Client: My target is a bacterial BrnT family toxin: MEFEWDPARSETTYQTRGFDFAYASRIFDTALVVAEDTRADHGEIRMKAIGQIGSDVLVVIYTLRGDAIRIIPARRANKKERAQWLSRA

My starting nanobody, numbered sequentially along the chain, is: QVQLQESGGGLVQAGGSLRLSCAGSGRTDNLLLMAWFRQAPGKEREFVSSIFLSLGPTVYRDSVKGRFTIARDNAANAVYLQMNSLKPEDTAVYYCAATRRGSGRFYWGQGTQVTVSS

Predicted complex (target, then binder):
Amino acid sequence: MEFEWDPARSETTYQTRGFDFAYASRIFDTALVVAEDTRADHGEIRMKAIGQIGSDVLVVIYTLRGDAIRIIPARRANKKERAQWLSRA
Amino acid sequence: QVQLQESGGGLVQAGGSLRLSCAGSGRTDNLLLMAWFRQAPGKEREFVSSIFLSLGPTVYRDSVKGRFTIARDNAANAVYLQMNSLKPEDTAVYYCAATRRGSGRFYWGQGTQVTVSS
């Protein structure tokens, strides 16, 4: 595995949402919509990637820090985000 | 397996412009993301800009928005960083980085020095 993440957060995501960060990282192999995450800290730029795996439209928040793409959280897109993603494809 | 080579660095006066290029060679058929980072003396390496090569979404560090532009060469294995309105705080070694599809790991270039004098 060559992405970075907090293993405890990935496991929590698996237990609560039914997928882990390894699964979510597959959106980077698909067509993506990317935007800056407006909740980012002043000194750290976080990015929001939206992509689709099968019927799942997922949102991954990530940074480009260190030697890899670092996944911070991952979740399913909400209704607004799913509509936005579909209208932009 | 991917080799990256930066060029275009140099010395420029504040307010001036430089264009950095990053050319990829080797196994470049599956590149996903290319990015520019920079490292000033005594500081950690920091993100500057990135571009996803398939559809072209770009991201910029806030301090360079409106001044720097990342763009893809149509050859699909090279990117540029056009740097305008340069400031002394932009002085750094600039590094090109890339990831391949299916991997989040960066391949790095050797860096090119940019020096902005006041």
């Amino acid at each position: 595995m060559e992405f970075e993440w907090d293993p405890a957060r990935s496991e929590t995501t698996y237990q609560t949402r039914g997928f882990d960060f390894a699964y979510a990282s597959r959106i980077f192999d698909t067509a993506l919509v990317v935007a800056e995450d407006t909740r980012a800290d002043h000194g750290e730029i976080r990015m929001k990637a939206i992509g689709q795996i099968g019927s799942d439209v997922l949102v991954v928040i990530y940074t480009l820090r260190g030697d890899a793409i670092r996944i911070i959280p991952a979740r399913r897109a909400n209704k607004k985000e799913r509509a936005q993603w579909l209208s932009r494809a | 397996q991917v080799q990256l080579q930066e060029s275009g660095g140099g010395l420029v006066q504040a307010g001036g412009s430089l264009r950095l290029s990053c050319a990829g060679s080797g196994r470049t058929d599956n590149l996903l993301l290319m990015a520019w980072f920079r490292q000033a003396p005594g500081k950690e390496r920091e993100f500057v800009s990135s571009i996803f090569l398939s559809l072209g979404p770009t991201v910029y560090r806030d301090s360079v928005k409106g001044r720097f532009t990342i763009a893809r060469d149509n050859a699909a294995n090279a990117v540029y960083l056009q740097m305008n309105s340069l400031k002394p705080e932009d002085t750094a070694v600039y590094y090109c980085a890339a990831t391949r599809r299916g991997s989040g790991r960066f391949y790095w270039g050797q860096g090119t020095q940019v020096t902005v004098s006041s």

How does it sit?

Consultant: The nanobody's CDR3 lies against the target's Glu2, Asp29 and the stretch from Leu64 to Ile69. CDR2 covers the target's Phe28, Ala31, Leu32 and Val34, while framework Phe37 and Phe47 meet its Leu64. All structures and outcomes here are computed predictions, and real binding may differ.

Client: The first mutant changes nanobody leucine 32 to asparagine and proline 57 to asparagine. They rest on the target's Phe28 and Val34, respectively. How would that change the interaction?

Consultant: It is predicted to strengthen it greatly, so this becomes the parent sequence. Asn32 hydrogen-bonds to the target's Phe28 backbone, and Asn57 still touches Val34. The new bond may help, but neither mutation can be credited alone.

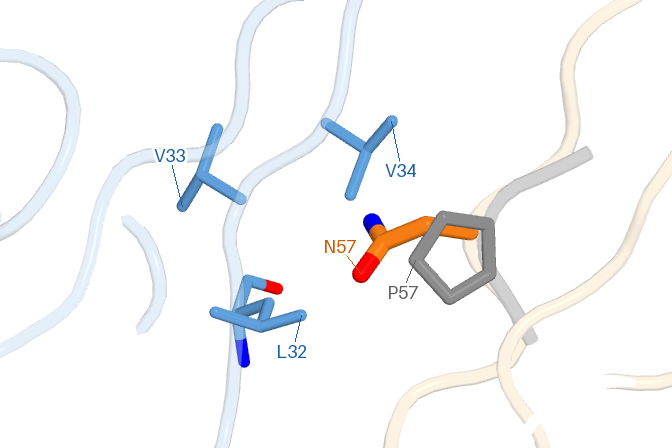
Proline 57 to asparagine near target Leu32, Val33 and Val34, with the old side chain gray, the new orange and the target blue. These views use one predicted model apiece and draw its polar contacts as dashes; the text counts only contacts that most of the models share.

Client: Phe106 lies against the target's Leu64, Gly66, Asp67 and Ala68. Does phenylalanine 106 to leucine retain less affinity than the parent sequence?

Consultant: Yes, it is predicted to retain less. Leucine keeps the backbone hydrogen bond to Asp67 but no longer packs against Gly66, and the nanobody's Arg45 loses its salt bridge to Asp67. The broad ring probably fills this surface better.

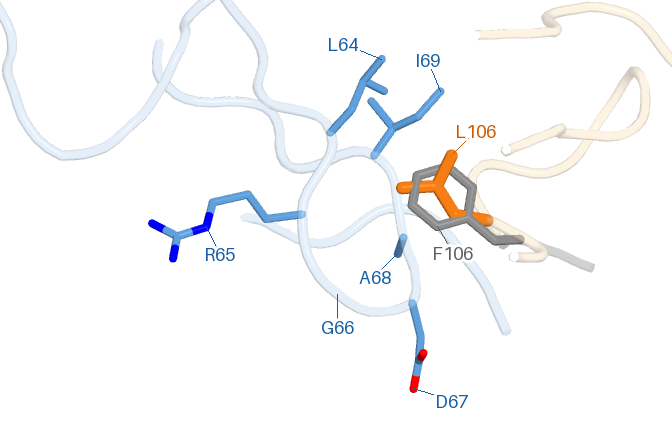
Phenylalanine 106 to leucine beside target Leu64 through Ile69.

Client: Leu33 touches the target's Leu64 and Ile69, and Arg101 hydrogen-bonds to its Asp29 backbone. Is leucine 33 to glutamine with arginine 101 to histidine a stronger binder or a weaker one?

Consultant: A much weaker one, by prediction, with no reliable placement on the target. Glutamine may be too polar for those hydrophobic neighbors, though either mutation could be responsible.

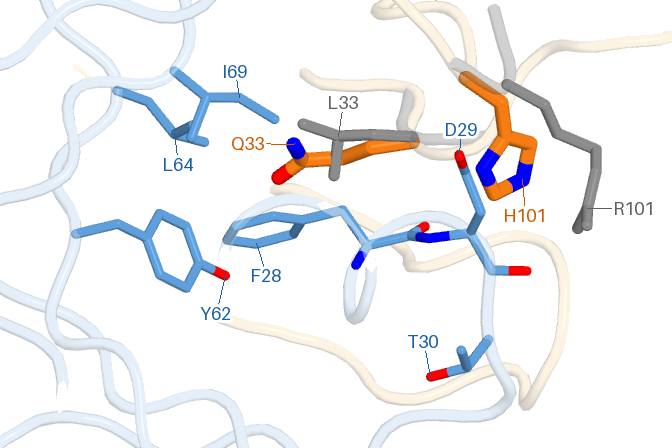
Leucine 33 to glutamine and arginine 101 to histidine, overlaid on the parent pose near target Asp29, Leu64 and Ile69.

Client: Phe52 sits among the target's Phe28, Leu32, Val34 and Tyr62. What happens if we go with phenylalanine 52 to tyrosine?

Consultant: Predicted binding improves, and this becomes the parent sequence. Tyr52 stays against Leu32 and Val34 while hydrogen-bonding to the backbone of Phe28 and Thr30. The nanobody's Ser54 also gains a bond to the target's Leu32 backbone. The added hydroxyl likely anchors the ring where hydrophobic surface meets exposed backbone.

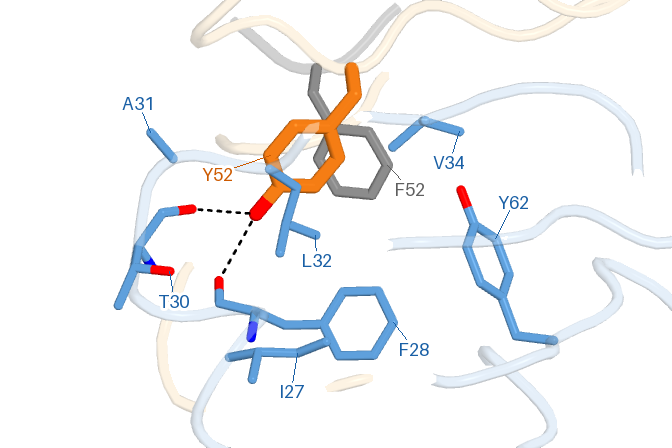
Phenylalanine 52 to tyrosine among target Phe28, Thr30, Leu32 and Val34.

Client: Gly104 makes a backbone-to-backbone hydrogen bond with the target's Ile69. Up, down or flat for glycine 104 to serine?

Consultant: Sharply down, in the prediction, and the complex no longer has a dependable pose. Such close backbone pairing may leave no room for a side chain.

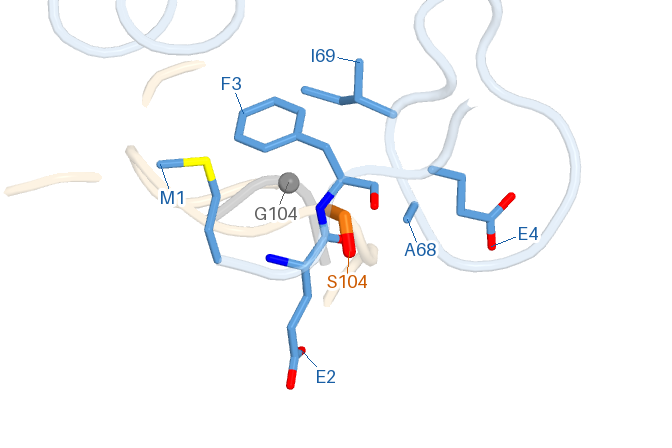
Glycine 104 to serine, overlaid on the parent pose near target Glu2, Phe3 and Ile69.

Client: How would arginine 101 to lysine plus glycine 104 to serine change the interaction? The old residues meet the target's Asp29 and Ile69, respectively.

Consultant: It is expected to weaken it greatly, leaving the pose uncertain. Serine does that alone, so we learn little about lysine.

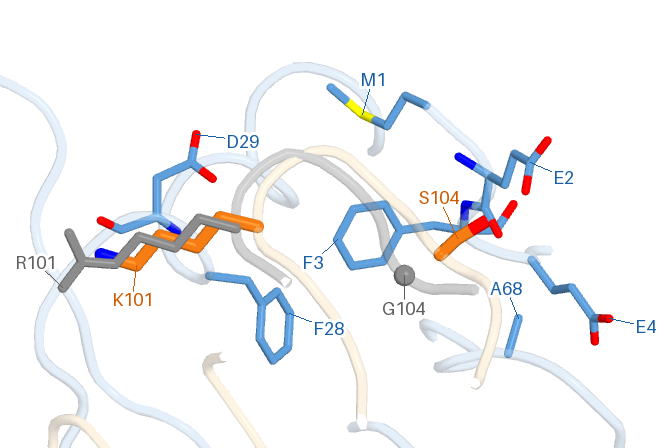
Arginine 101 to lysine and glycine 104 to serine, overlaid on the parent pose near target Glu2, Phe3 and Asp29.

Client: Does phenylalanine 106 to tyrosine, at the ring lying along the target's Leu64 and Gly66 to Ala68, retain less affinity?

Consultant: Yes, far less is predicted, and no convincing complex emerges. Unlike position 52, this site may offer a hydroxyl neither room nor a partner.

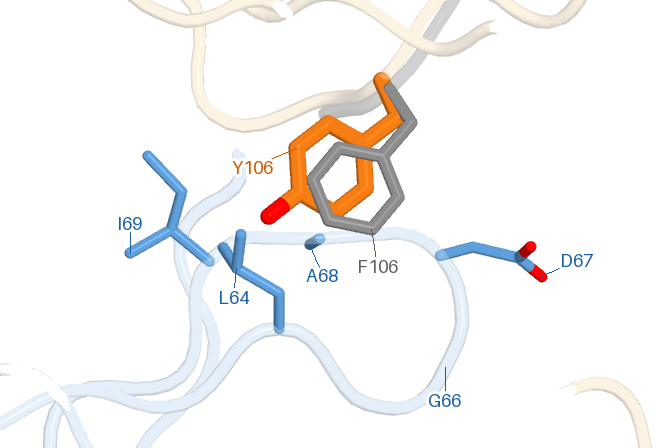
Phenylalanine 106 to tyrosine, overlaid on the parent pose near target Leu64 and Gly66 through Ile69.

Client: Gly104 pairs with the target's Ile69, and Arg105 lies against its Glu2. Is glycine 104 to glutamate with arginine 105 to serine stronger or weaker?

Consultant: Much weaker, as modelled, with no trustworthy pose. Adding a negative charge and removing a positive one probably suits this acidic patch poorly, though losing glycine could be enough.

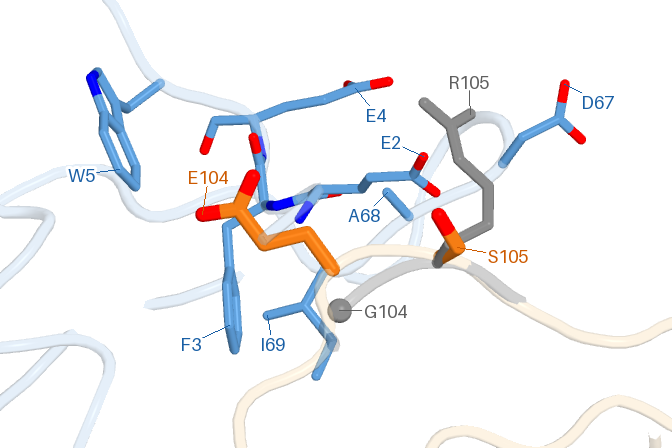
Glycine 104 to glutamate and arginine 105 to serine, overlaid on the parent pose near target Glu2, Glu4, Asp67 and Ile69.

Client: With Tyr52 in place, Phe106 has the same target neighbors. What happens with phenylalanine 106 to leucine now?

Consultant: Predicted binding gets much weaker. The Gly66 packing and Arg45 salt bridge go again, while Phe47 leaves the target's Leu64 and Tyr52 loses its bond to Thr30. The ring seems to help position the wider interface.

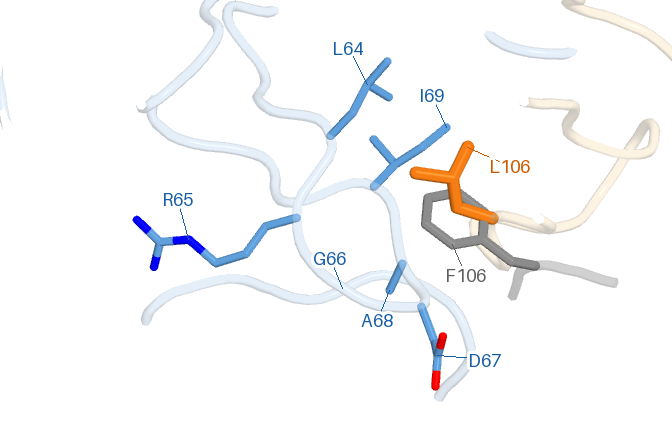
Phenylalanine 106 to leucine beside target Leu64, Gly66, Asp67 and Ala68.

Client: Arg101 rests against the target's Asp29. Up, down or flat for arginine 101 to leucine?

Consultant: Well down, by prediction, without a settled pose. A branched hydrophobic side chain may sit badly beside that carboxylate.

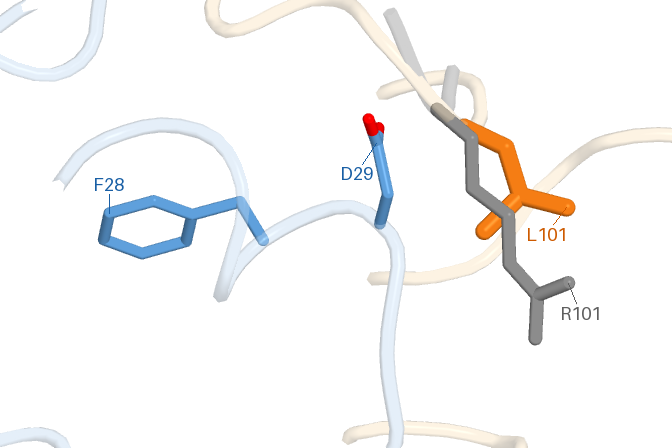
Arginine 101 to leucine near target Phe28 and Asp29.

Client: Asn57 now touches the target's Val34 and hydrogen-bonds to its backbone. How would asparagine 57 to glycine change the interaction?

Consultant: It is predicted to strengthen it, giving a new parent sequence. Glycine only grazes Val34, so the contacts don't explain the gain. Perhaps it lets CDR2 bend with less strain.

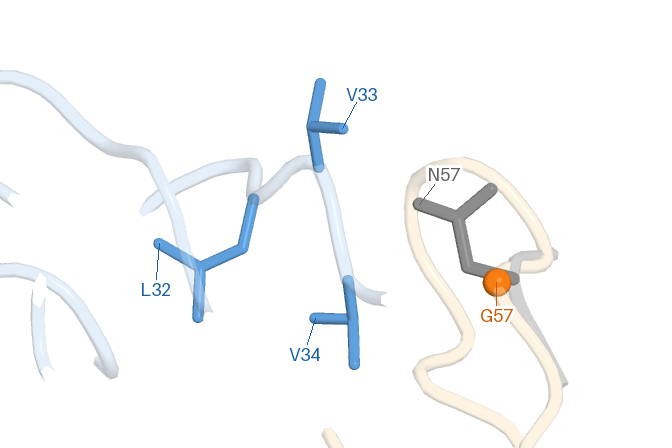
Asparagine 57 to glycine near target Leu32, Val33 and Val34.

Client: Thr99 sits against the target's Ile69. Does threonine 99 to glycine retain less affinity?

Consultant: Yes, much less is expected. Glycine makes no lasting contact, and the nanobody's Arg105 loses its salt bridge to Glu2. Threonine probably both covers Ile69 and braces CDR3.

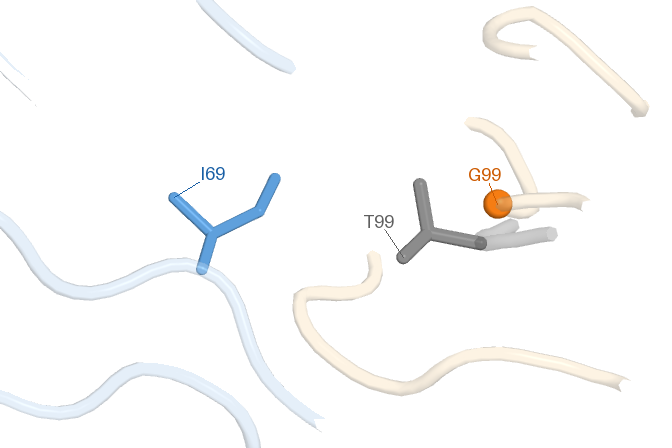
Threonine 99 to glycine near target Ile69.

Client: Val59 touches the target's Ala35, Glu36 and Met47, while Gly104 pairs with its Ile69. Is valine 59 to isoleucine with glycine 104 to asparagine stronger or weaker?

Consultant: Far weaker, in the prediction, and the nanobody docks differently. Ile59 now meets the target's Met1 and Ile69, and Asn104 hydrogen-bonds to its Glu44. Losing glycine may drive the shift, but the effects can't be separated.

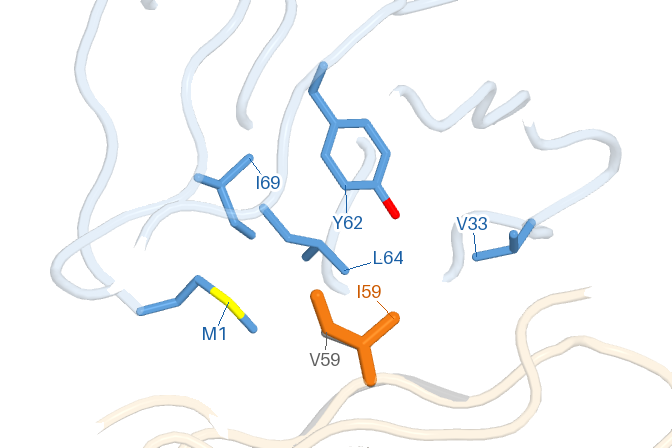
Valine 59 to isoleucine near target Met1 and Ile69, with the parent overlaid on the mutant's pose.

Client: What happens with phenylalanine 106 to valine, again at the ring against the target's Leu64 and Gly66 to Ala68?

Consultant: Modelled binding gets much weaker. Valine touches Ile69 but not Gly66, the nanobody's Leu33 and Phe47 both lose Leu64, and the Arg45 salt bridge breaks. Valine is probably too small to hold this cluster together.

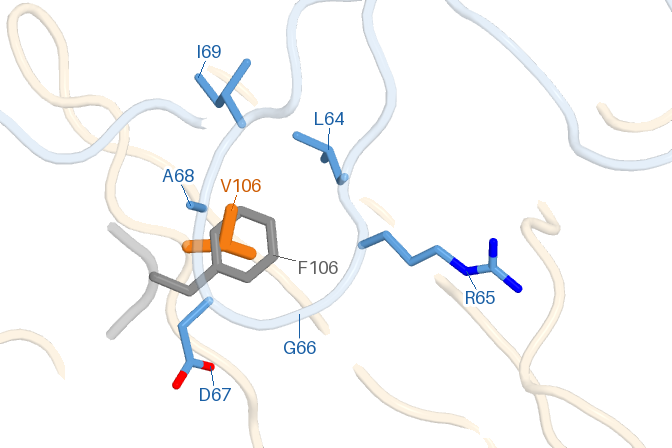
Phenylalanine 106 to valine beside target Leu64 through Ile69.

Client: Arg105 lies against the target's Glu2 and Asp67, forming a salt bridge with Glu2. Up, down or flat for arginine 105 to histidine?

Consultant: Steeply down, as predicted. Histidine only brushes Glu2, Asp67 and Ala68. Being shorter and mostly neutral, it likely cannot replace the salt bridge.

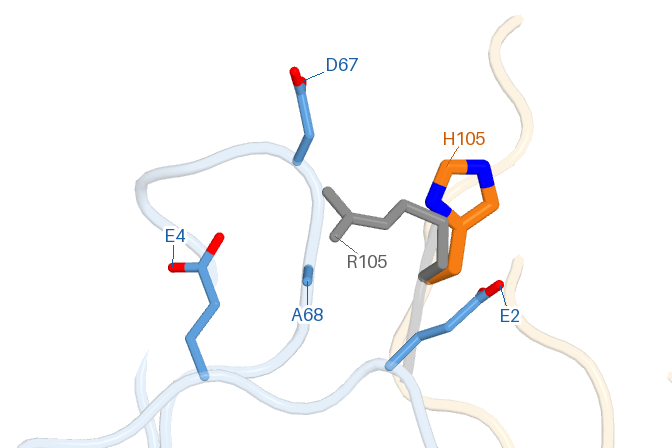
Arginine 105 to histidine near target Glu2, Glu4, Asp67 and Ala68.

Client: How would glycine 104 to phenylalanine, where the backbone pairs with the target's Ile69, change the interaction?

Consultant: It is expected to weaken it severely, with no credible docking. A site that seems too tight for serine is unlikely to fit a ring.

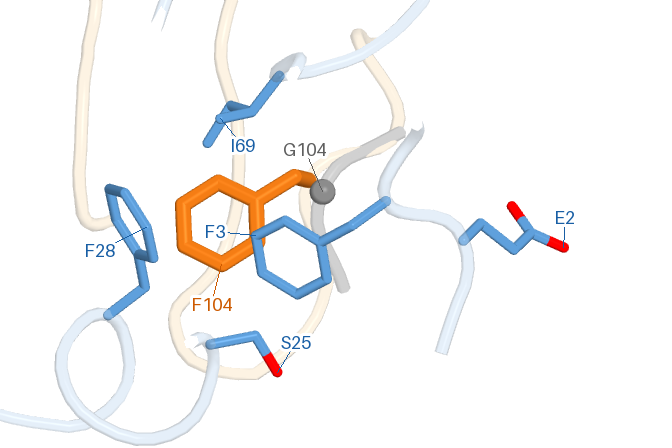
Glycine 104 to phenylalanine, overlaid on the parent pose near target Phe3, Phe28 and Ile69.

Client: Leu33 now touches the target's Tyr62 and Leu64, and Thr99 its Ile69. Does leucine 33 to valine with threonine 99 to glycine retain less affinity?

Consultant: Yes, far less is predicted, and the placement becomes unreliable. Both mutations probably thin the packing, but Gly99 is costly alone, so valine's share is unknown.

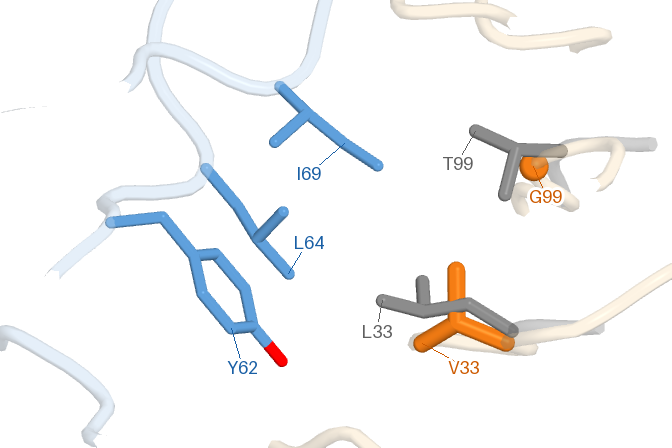
Leucine 33 to valine and threonine 99 to glycine, overlaid on the parent pose near target Tyr62, Leu64 and Ile69.

Client: Arg101 still rests on the target's Asp29. Is arginine 101 to glycine stronger or weaker?

Consultant: Neither; it is predicted to bind about equally, and the parent sequence stays. Glycine makes only faint contact with Phe28 and Asp29. Arginine therefore seems dispensable, and leucine's penalty more likely reflects its own poor fit than the lost charge.

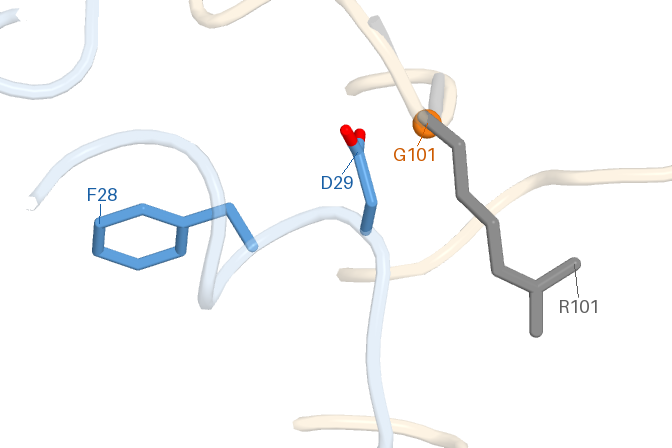
Arginine 101 to glycine near target Phe28 and Asp29.

Client: Which design comes out best overall?

Consultant: The one carrying leucine 32 to asparagine, phenylalanine 52 to tyrosine and proline 57 to glycine. Its modelled interface is confident, and its predicted binding is far better than at the start: QVQLQESGGGLVQAGGSLRLSCAGSGRTDNLNLMAWFRQAPGKEREFVSSIYLSLGGTVYRDSVKGRFTIARDNAANAVYLQMNSLKPEDTAVYYCAATRRGSGRFYWGQGTQVTVSS

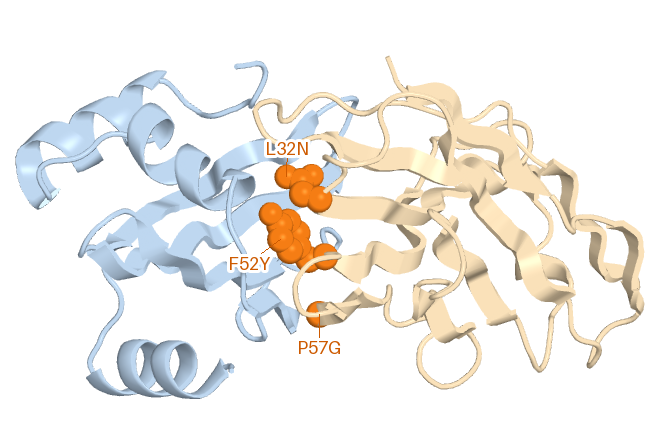
The final complex, with the target pale blue, the nanobody pale orange and side chains that differ from the start as orange spheres.

Client: What does this target want from a binder?

Consultant: The predictions favor hydrogen bonds to the target's backbone at Phe28 and Thr30. Nanobody Tyr52 reaches both, and Asn32 reaches Phe28, although its benefit is never isolated. Nearby, position 57 does better with glycine than asparagine.

Along the target's Leu64 to Ile69, they favor close packing and backbone pairing: glycine at nanobody position 104, phenylalanine at 106 and threonine at 99. Leu33 and the framework phenylalanines complete the hydrophobic cover over Leu64. The target's acidic Glu2 and Asp67 appear to suit long, positive side chains, supplied by Arg105 and Arg45.

The predictions argue against adding a side chain at 104, shrinking or hydroxylating the ring at 106, removing the side chain at 99 or putting histidine at 105. At 101 they accept arginine or glycine, but disfavor leucine.